# Side-chain swaps in a minibinder against a Brevundimonas toxin

The target is a toxin from Brevundimonas: MARLRISKAARADMRAIFRQSAEMFGLSQADAYVADLHSAFDLIATFPQSGRESRKTEPPVRILPRKAHIILYASDDQGVLILRVRHAREDWLNDPLGHTADTGGEP

The starting minibinder: QPVPEEYELTPAYARRELRRVFPPEVVREVERVARRRRGAERLLDYIREELGFSDDAVDVAFDYYYMAAKQ

The predicted pose of the binder on its target:
């Protein structure tokens, strides 16, 4: 199992996800959802190549969808670093290519 | 002062960080809430709002809550 680390930005993402999930679905559901994201992190540490590699960045990042979110991480011979946890619906609705094809109201 | 950009997601590291960041009475409260597996939001609000700790410290307690469940 590769060494699993998390960035400061991803830790803030996790806290925000918990707060939003608690507001929308209640505390029990929020706890379970965040615990499931942590289980996905463990899966990534076991199989670091599970996520699709993006060539849009240097160094490359890997992308693994999990429920309503996308886990962005880096993998190397030192282990796995969780970089961000982004909401998949927002990214999907704004076009995965970052949106220059949408002529106006980027949210 | 350099701030660590990375945090290790293991129970041992989380416990060590918890004890480094917080006084013993706060550590005991975080450990109690984690054992109950309930009350994370109230705990985080208490640490931030009533005790005045930074968001970084809140994240240490938050991460411990989930790492403790993996023991």

All structures and binding outcomes here are computed predictions, not measurements.

## Leu9Phe and Tyr66His

The starting design is the first reference for comparison. Its loop residue Leu9 rests against target Leu4, Ile6, His38 and Phe41. Its Tyr66, in helix 4, covers target Val34, Ala35 and His38 and hydrogen-bonds to Asp31.

With these swaps, interaction is predicted to be strongly disfavoured. Phe9 keeps the same partners, while His66 holds target Asp31 but trades Ala35 and His38 for Phe18. Poorer coverage of the target's helix may contribute.

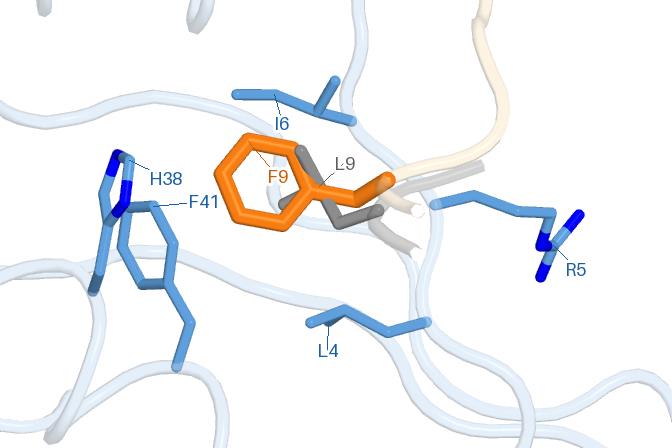
Leu9Phe beside target Leu4, Ile6, His38 and Phe41, with the old side chain gray, the new one orange and target residues blue. The close-ups each come from a single predicted structure, whose polar contacts are dashed; the discussion ignores those that don't recur across predictions.

## Leu9Met and Phe62Trp

Binder Leu9, beside target Leu4 and Phe41, becomes more flexible. Phe62, seated on helix 4 among target Met14, Arg15, Phe18 and Val34, grows larger.

Predicted affinity falls sharply, and no reliable binding arrangement emerges. Tryptophan may overfill the site, though either swap could be responsible.

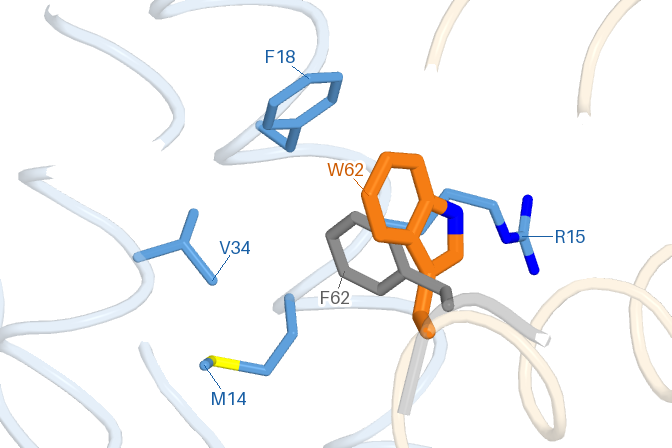
Phe62Trp, laid onto the reference pose, among target Met14, Arg15, Phe18 and Val34.

## Glu8Arg and Asp56Lys

Glu8, on the binder's strand, grazes target Arg3, Leu4 and Arg5. Asp56, in helix 4, forms a salt bridge with target Lys8.

The candidate is predicted to perform far worse than the reference and cannot be placed with confidence. Both swaps put positive charge near basic target residues, so repulsion is plausible.

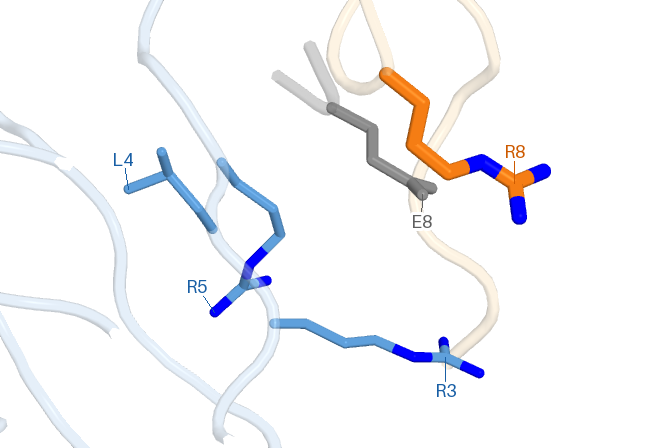
Glu8Arg beside target Arg3, Leu4 and Arg5.

## Glu6Gln and Tyr7Phe

On the binder's strand, Glu6 pairs with target Arg5 and touches Leu81. Tyr7 lies against target Ile6 and Arg11, with a backbone hydrogen bond to Ile6.

On this prediction, the swaps would make binding stronger, and the candidate becomes the reference. Gln6 hydrogen-bonds to target Arg5, Phe7 adds contact with target Ser7 and Lys8, and binder Glu5 gains a salt bridge to that lysine. A closer fit along the strand may explain the gain.

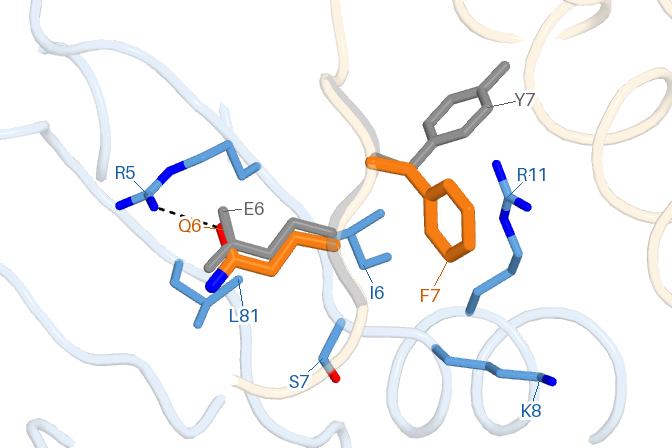
Tyr7Phe and Glu6Gln with target Arg5, Ile6, Ser7, Lys8, Arg11 and Leu81.

## Phe7Val and Glu8Asp

Two binder side chains shorten: Phe7, which spans target Ile6, Ser7, Lys8 and Arg11, and Glu8, which skims target Leu4 and Arg5.

Under this variant, interaction is expected to be heavily disfavoured. Asp8 gains a salt bridge to target Arg5, but Val7, though still backbone-bonded, packs against target Arg11 alone. Valine probably covers too little surface.

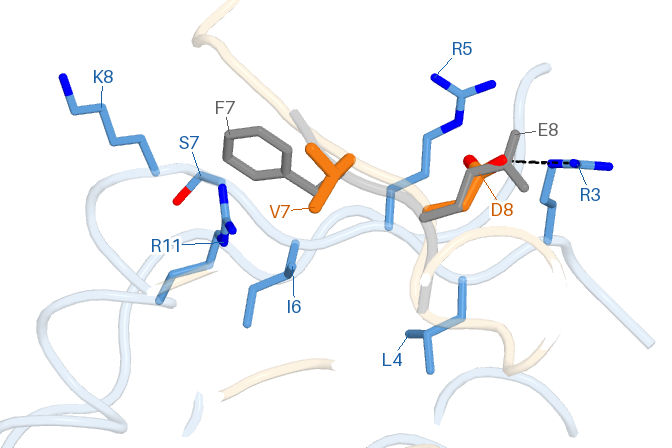
Phe7Val and Glu8Asp beside target Arg3 through Lys8 and Arg11.

## Gln6Glu and Glu41Leu

Binder Gln6, hydrogen-bonded to target Arg5, reverts to glutamate. Glu41, in helix 3, lies against target Phe18 and Leu27 and loses its charge.

With these swaps, computed affinity rises, and both pass into the new reference. Glu6 restores the salt bridge with target Arg5, while Leu41 keeps its neighbours and adds target Arg19. Leucine plausibly suits this largely nonpolar patch better, although neither swap is tested alone.

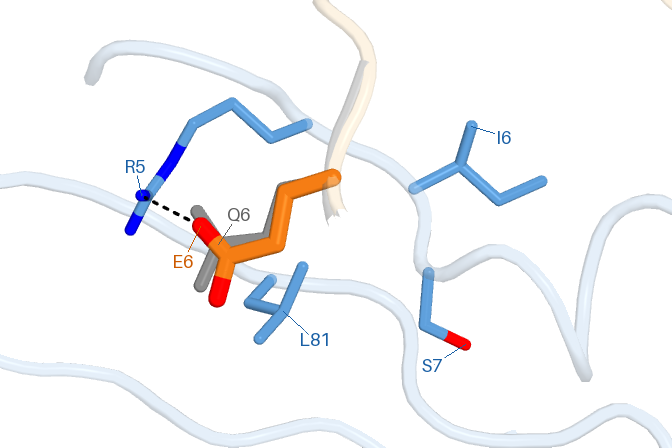
Gln6Glu with target Arg5, Ile6, Ser7 and Leu81.

## Phe7Glu and Leu44Glu

Binder Phe7 now rests on target Ser7, Lys8 and Arg11, while Leu44, in helix 3, just reaches target Arg19.

This more acidic form performs far worse than the reference in the prediction, and its placement is uncertain. Complementary charge may be a poor substitute for nonpolar bulk at one or both positions.

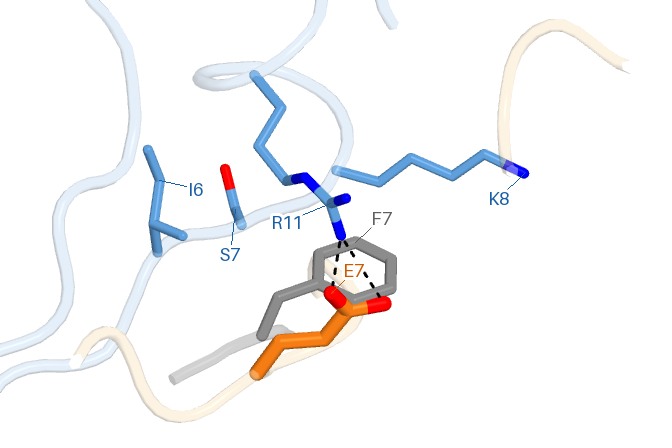
Phe7Glu near target Ile6, Ser7, Lys8 and Arg11.

## Arg37Lys and Phe62Tyr

Arg37, in a binder loop, brushes target Asp31. Binder Phe62 acquires a hydroxyl amid target Met14, Arg15, Phe18 and Val34.

As modelled, the swaps would make binding much weaker. Lys37 stays peripheral, while Tyr62 hydrogen-bonds to the backbone of target Met14 and leaves Val34. The polar tip probably shifts the ring from its hydrophobic seat.

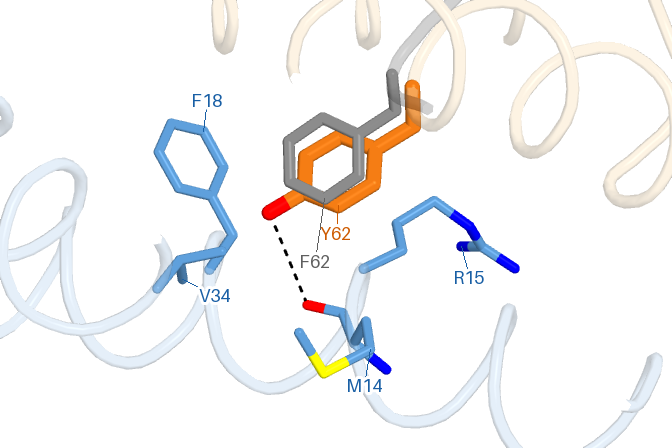
Phe62Tyr among target Met14, Arg15, Phe18 and Val34.

## Phe7Trp and Leu41Tyr

Bulkier residues replace binder Phe7, against target Ser7, Lys8 and Arg11, and binder Leu41, against target Phe18, Arg19 and Leu27.

Interaction is predicted to be strongly disfavoured, and the binder docks differently. Tyr41 takes up the target patch that held binder Phe62, while Trp7 loses the strand pairing and merely grazes target Arg3. The original arrangement may not accommodate both larger side chains.

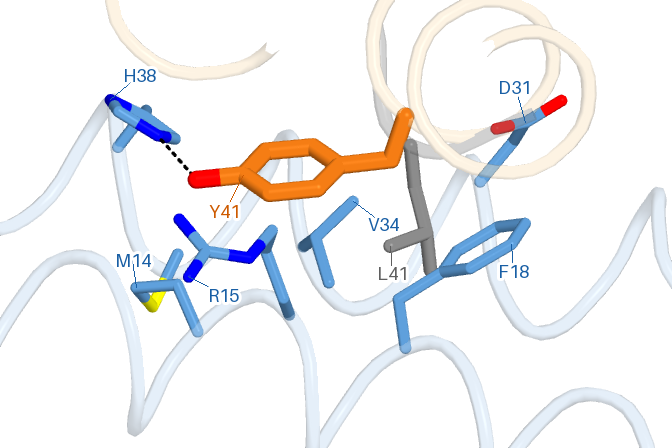
Leu41Tyr near target Met14, Arg15, Phe18, Val34 and His38, with the reference laid onto the candidate's pose.

## Phe7Trp and Asp59Asn

The same enlargement of binder Phe7 accompanies a swap at Asp59, in helix 4, which contacts target Arg11 and forms a salt bridge with Arg15.

Expected affinity falls steeply. Trp7 keeps its backbone bond but loses target Ser7 and Lys8, and Asn59 offers target Arg15 only a hydrogen bond. Lost packing and lost charge pairing may both matter.

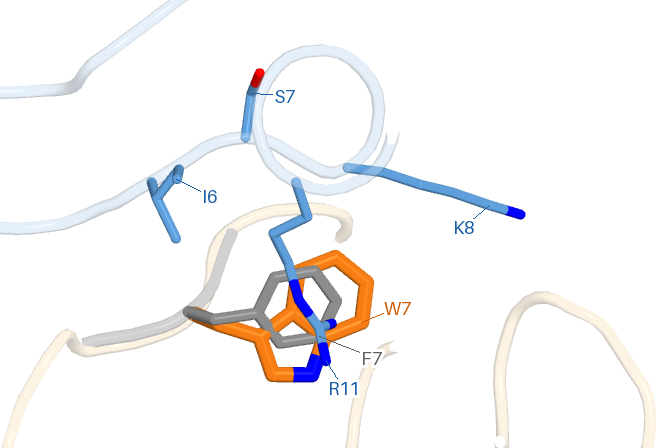
Phe7Trp beside target Ile6, Ser7, Lys8 and Arg11.

## Asp59Glu and Val60Tyr

Binder Asp59, against target Arg11 and Arg15, lengthens. Its neighbour Val60, scarcely reaching that Arg11, becomes aromatic.

The candidate is predicted to fare far worse than the reference. Glu59 retains its contacts and Tyr60 leans on target Arg11, but binder Leu9, Asp55 and Asp56 lose contacts with target His38, Arg15 and Lys8, respectively. Extra bulk may unsettle the wider interface.

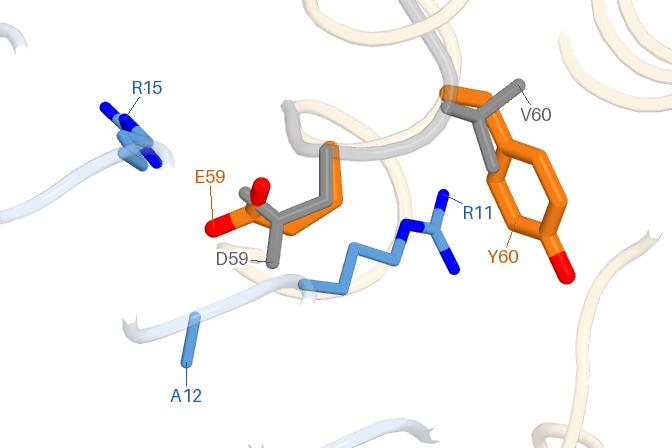
Asp59Glu and Val60Tyr with target Arg11, Ala12 and Arg15.

## Ala12Gly and Tyr66Phe

The binder's Ala12, in helix 1, makes no lasting target contact. Its Tyr66 loses the hydroxyl that bonds to target Asp31.

On this prediction, binding would be much weaker, with no dependable pose. Glycine could loosen the helix, or phenylalanine could suit the polar surroundings poorly, but no contacts are available to decide.

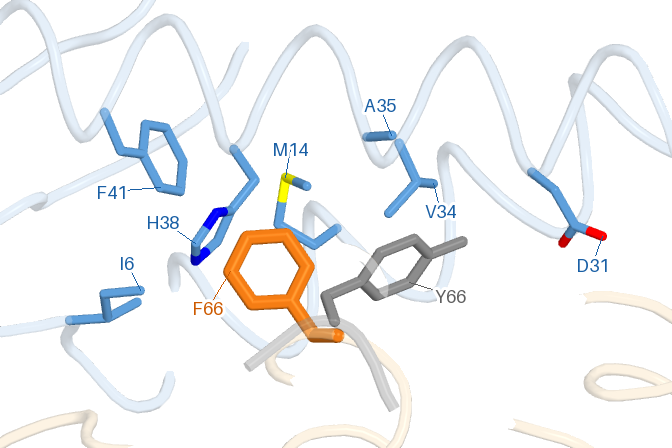
Tyr66Phe near target Asp31, Val34, Ala35 and His38.

## Phe7Tyr and Lys70Ala

Binder Phe7, on target Ser7, Lys8 and Arg11, regains its hydroxyl. Lys70, late in helix 4, pairs with target Asp42 and is shortened to alanine.

Under this variant, modelled interaction is heavily disfavoured. Tyr7 loses target Ser7, and Ala70 holds no steady contact. The missing salt bridge probably contributes, perhaps alongside the return to tyrosine.

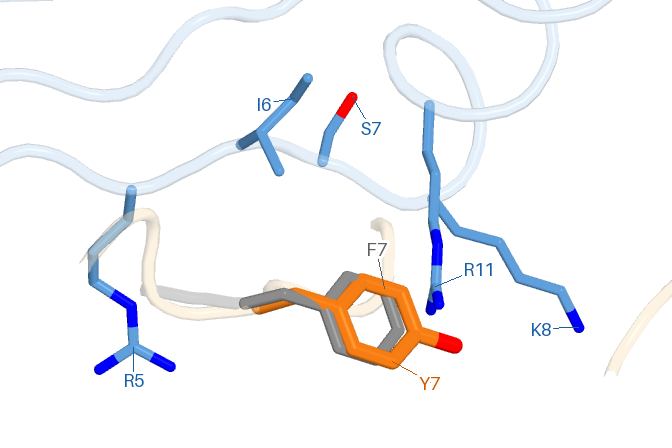
Phe7Tyr beside target Ile6, Ser7, Lys8 and Arg11.

## Ala14Leu and Asp59Asn

Binder Ala14, in helix 1, has no regular target partner, whereas Asp59 engages target Arg11 and Arg15.

With these swaps, predicted affinity drops sharply. Leu14 remains unengaged, and Asn59 only rests against target Arg11. Losing the acid is the likelier cause, though leucine could disturb the binder's fold.

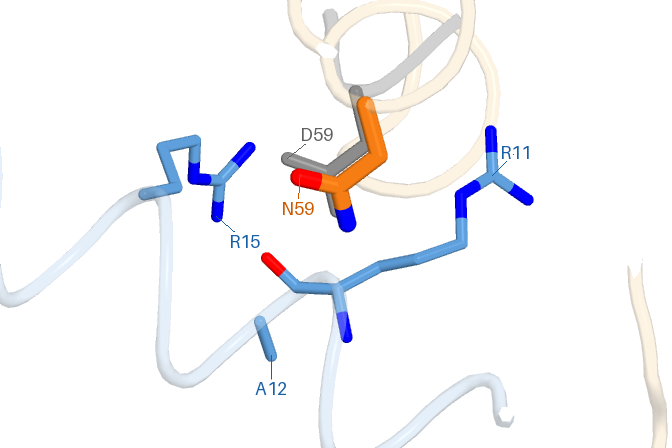
Asp59Asn with target Arg11, Ala12 and Arg15.

## Asp59Asn and Tyr66Phe

This candidate removes binder Asp59's charge, paired with target Arg15, and binder Tyr66's hydroxyl, bonded to target Asp31.

It is computed to perform far worse than the reference, without a trustworthy placement. Every candidate carrying Asn59 fares badly, which suggests the charge matters, though another swap always accompanies it.

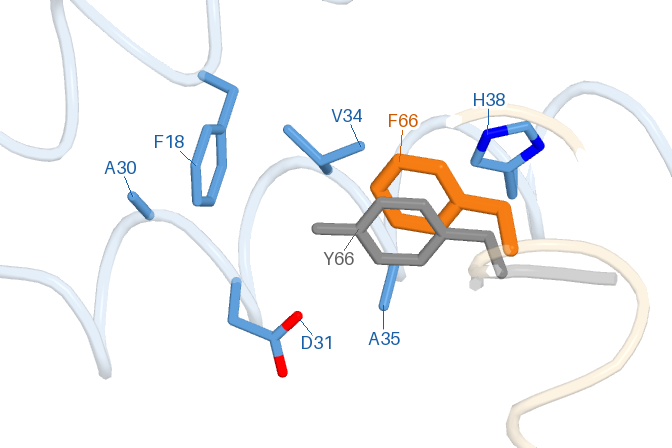
Tyr66Phe, laid onto the reference pose, near target Phe18, Asp31, Val34 and His38.

## Glu5Ser and Tyr66Phe

Glu5, in a binder loop, bonds backbone to backbone with target Lys8. Binder Tyr66 again gives up the hydroxyl facing target Asp31.

The swaps are predicted to make binding much weaker, and the arrangement is unresolved. Tyr66Phe has now done poorly with different companions, which implicates it without revealing a mechanism.

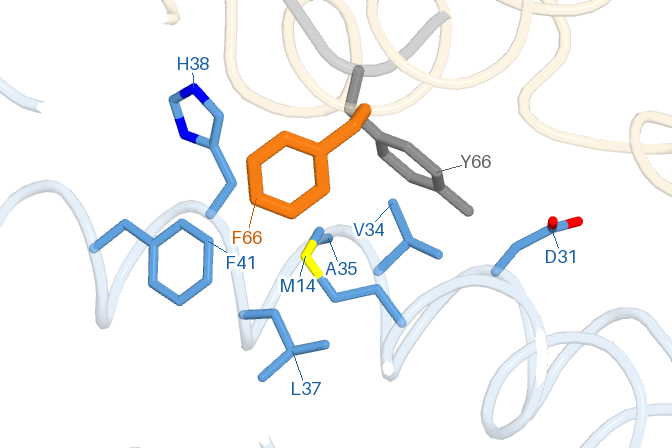
Tyr66Phe beside target Met14, Asp31, Val34, His38 and Phe41.

## Glu5Asp and Tyr66Lys

Binder Glu5, beside target Lys8, shortens. Lysine replaces binder Tyr66 over target Asp31, Val34, Ala35 and His38.

Predicted interaction is essentially unaffected, and the reference stands. Asp5 keeps the backbone bond, and Lys66 lies along target Val34 and His38 without bonding to Asp31. That bond therefore seems dispensable here, and a long side chain with a polar tip may suffice.

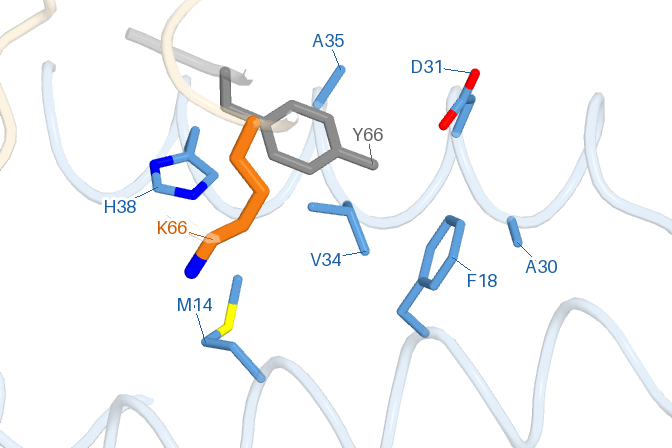
Tyr66Lys with target Asp31, Val34, Ala35 and His38.

## Arg42Glu and Asp63Ile

Binder Arg42, in helix 3, lacks a stable target contact. Asp63, in helix 4, forms a salt bridge with target Arg11.

With these swaps, predicted affinity rises, and the candidate becomes the reference. Glu42 only brushes target Leu27. Ile63 packs against target Arg11, which now hydrogen-bonds with binder Pro4 and Glu5, while binder Phe7 loses target Ser7 and Lys8. Better seating of the arginine may outweigh the lost contacts, though neither swap is isolated.

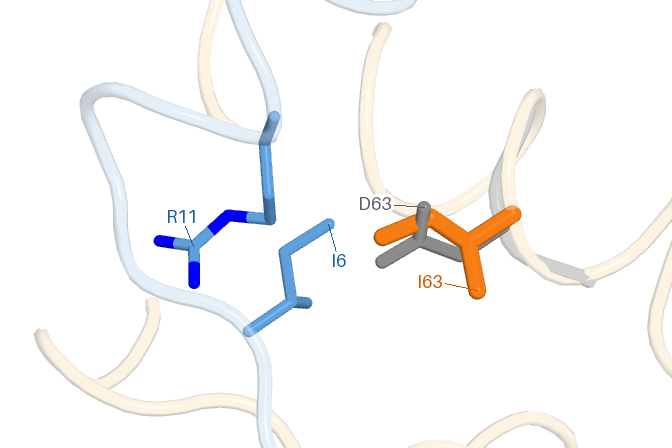
Asp63Ile beside target Ile6 and Arg11.

## The resulting design

The best design overall carries Tyr7Phe, Glu41Leu, Arg42Glu and Asp63Ile. It ranks far above the start in predicted binding, with a confidently modelled interface.

Its sequence: QPVPEEFELTPAYARRELRRVFPPEVVREVERVARRRRGALELLDYIREELGFSDDAVDVAFIYYYMAAKQ

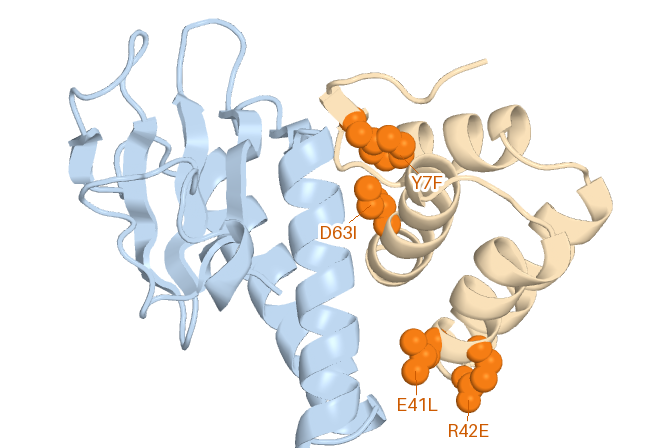
The whole final complex, with the target pale blue, the binder pale orange and side chains that differ from the start as orange spheres.

## What this target wants from a binder

The predictions favour backbone pairing of binder residues 5, 7 and 9 with target Lys8, Ile6 and Leu4, with phenylalanine at 7 and leucine at 9. Around target Phe18, they favour nonpolar binder residues, Leu41 and Phe62.

Along binder helix 4, they favour acids at 55, 56 and 59 facing target Lys8 and Arg15, isoleucine at 63 against target Arg11, and lysine at 70 opposite target Asp42. Binder position 66 appears to accept tyrosine or lysine.

Because the swaps come in pairs, individual preferences remain inferences. On the binder, the predictions discourage replacing Phe7 or Leu9, enlarging Phe62, neutralising Asp59, adding bulk at 59 and 60, placing positive charge at 8 and 56, and using phenylalanine or histidine at 66.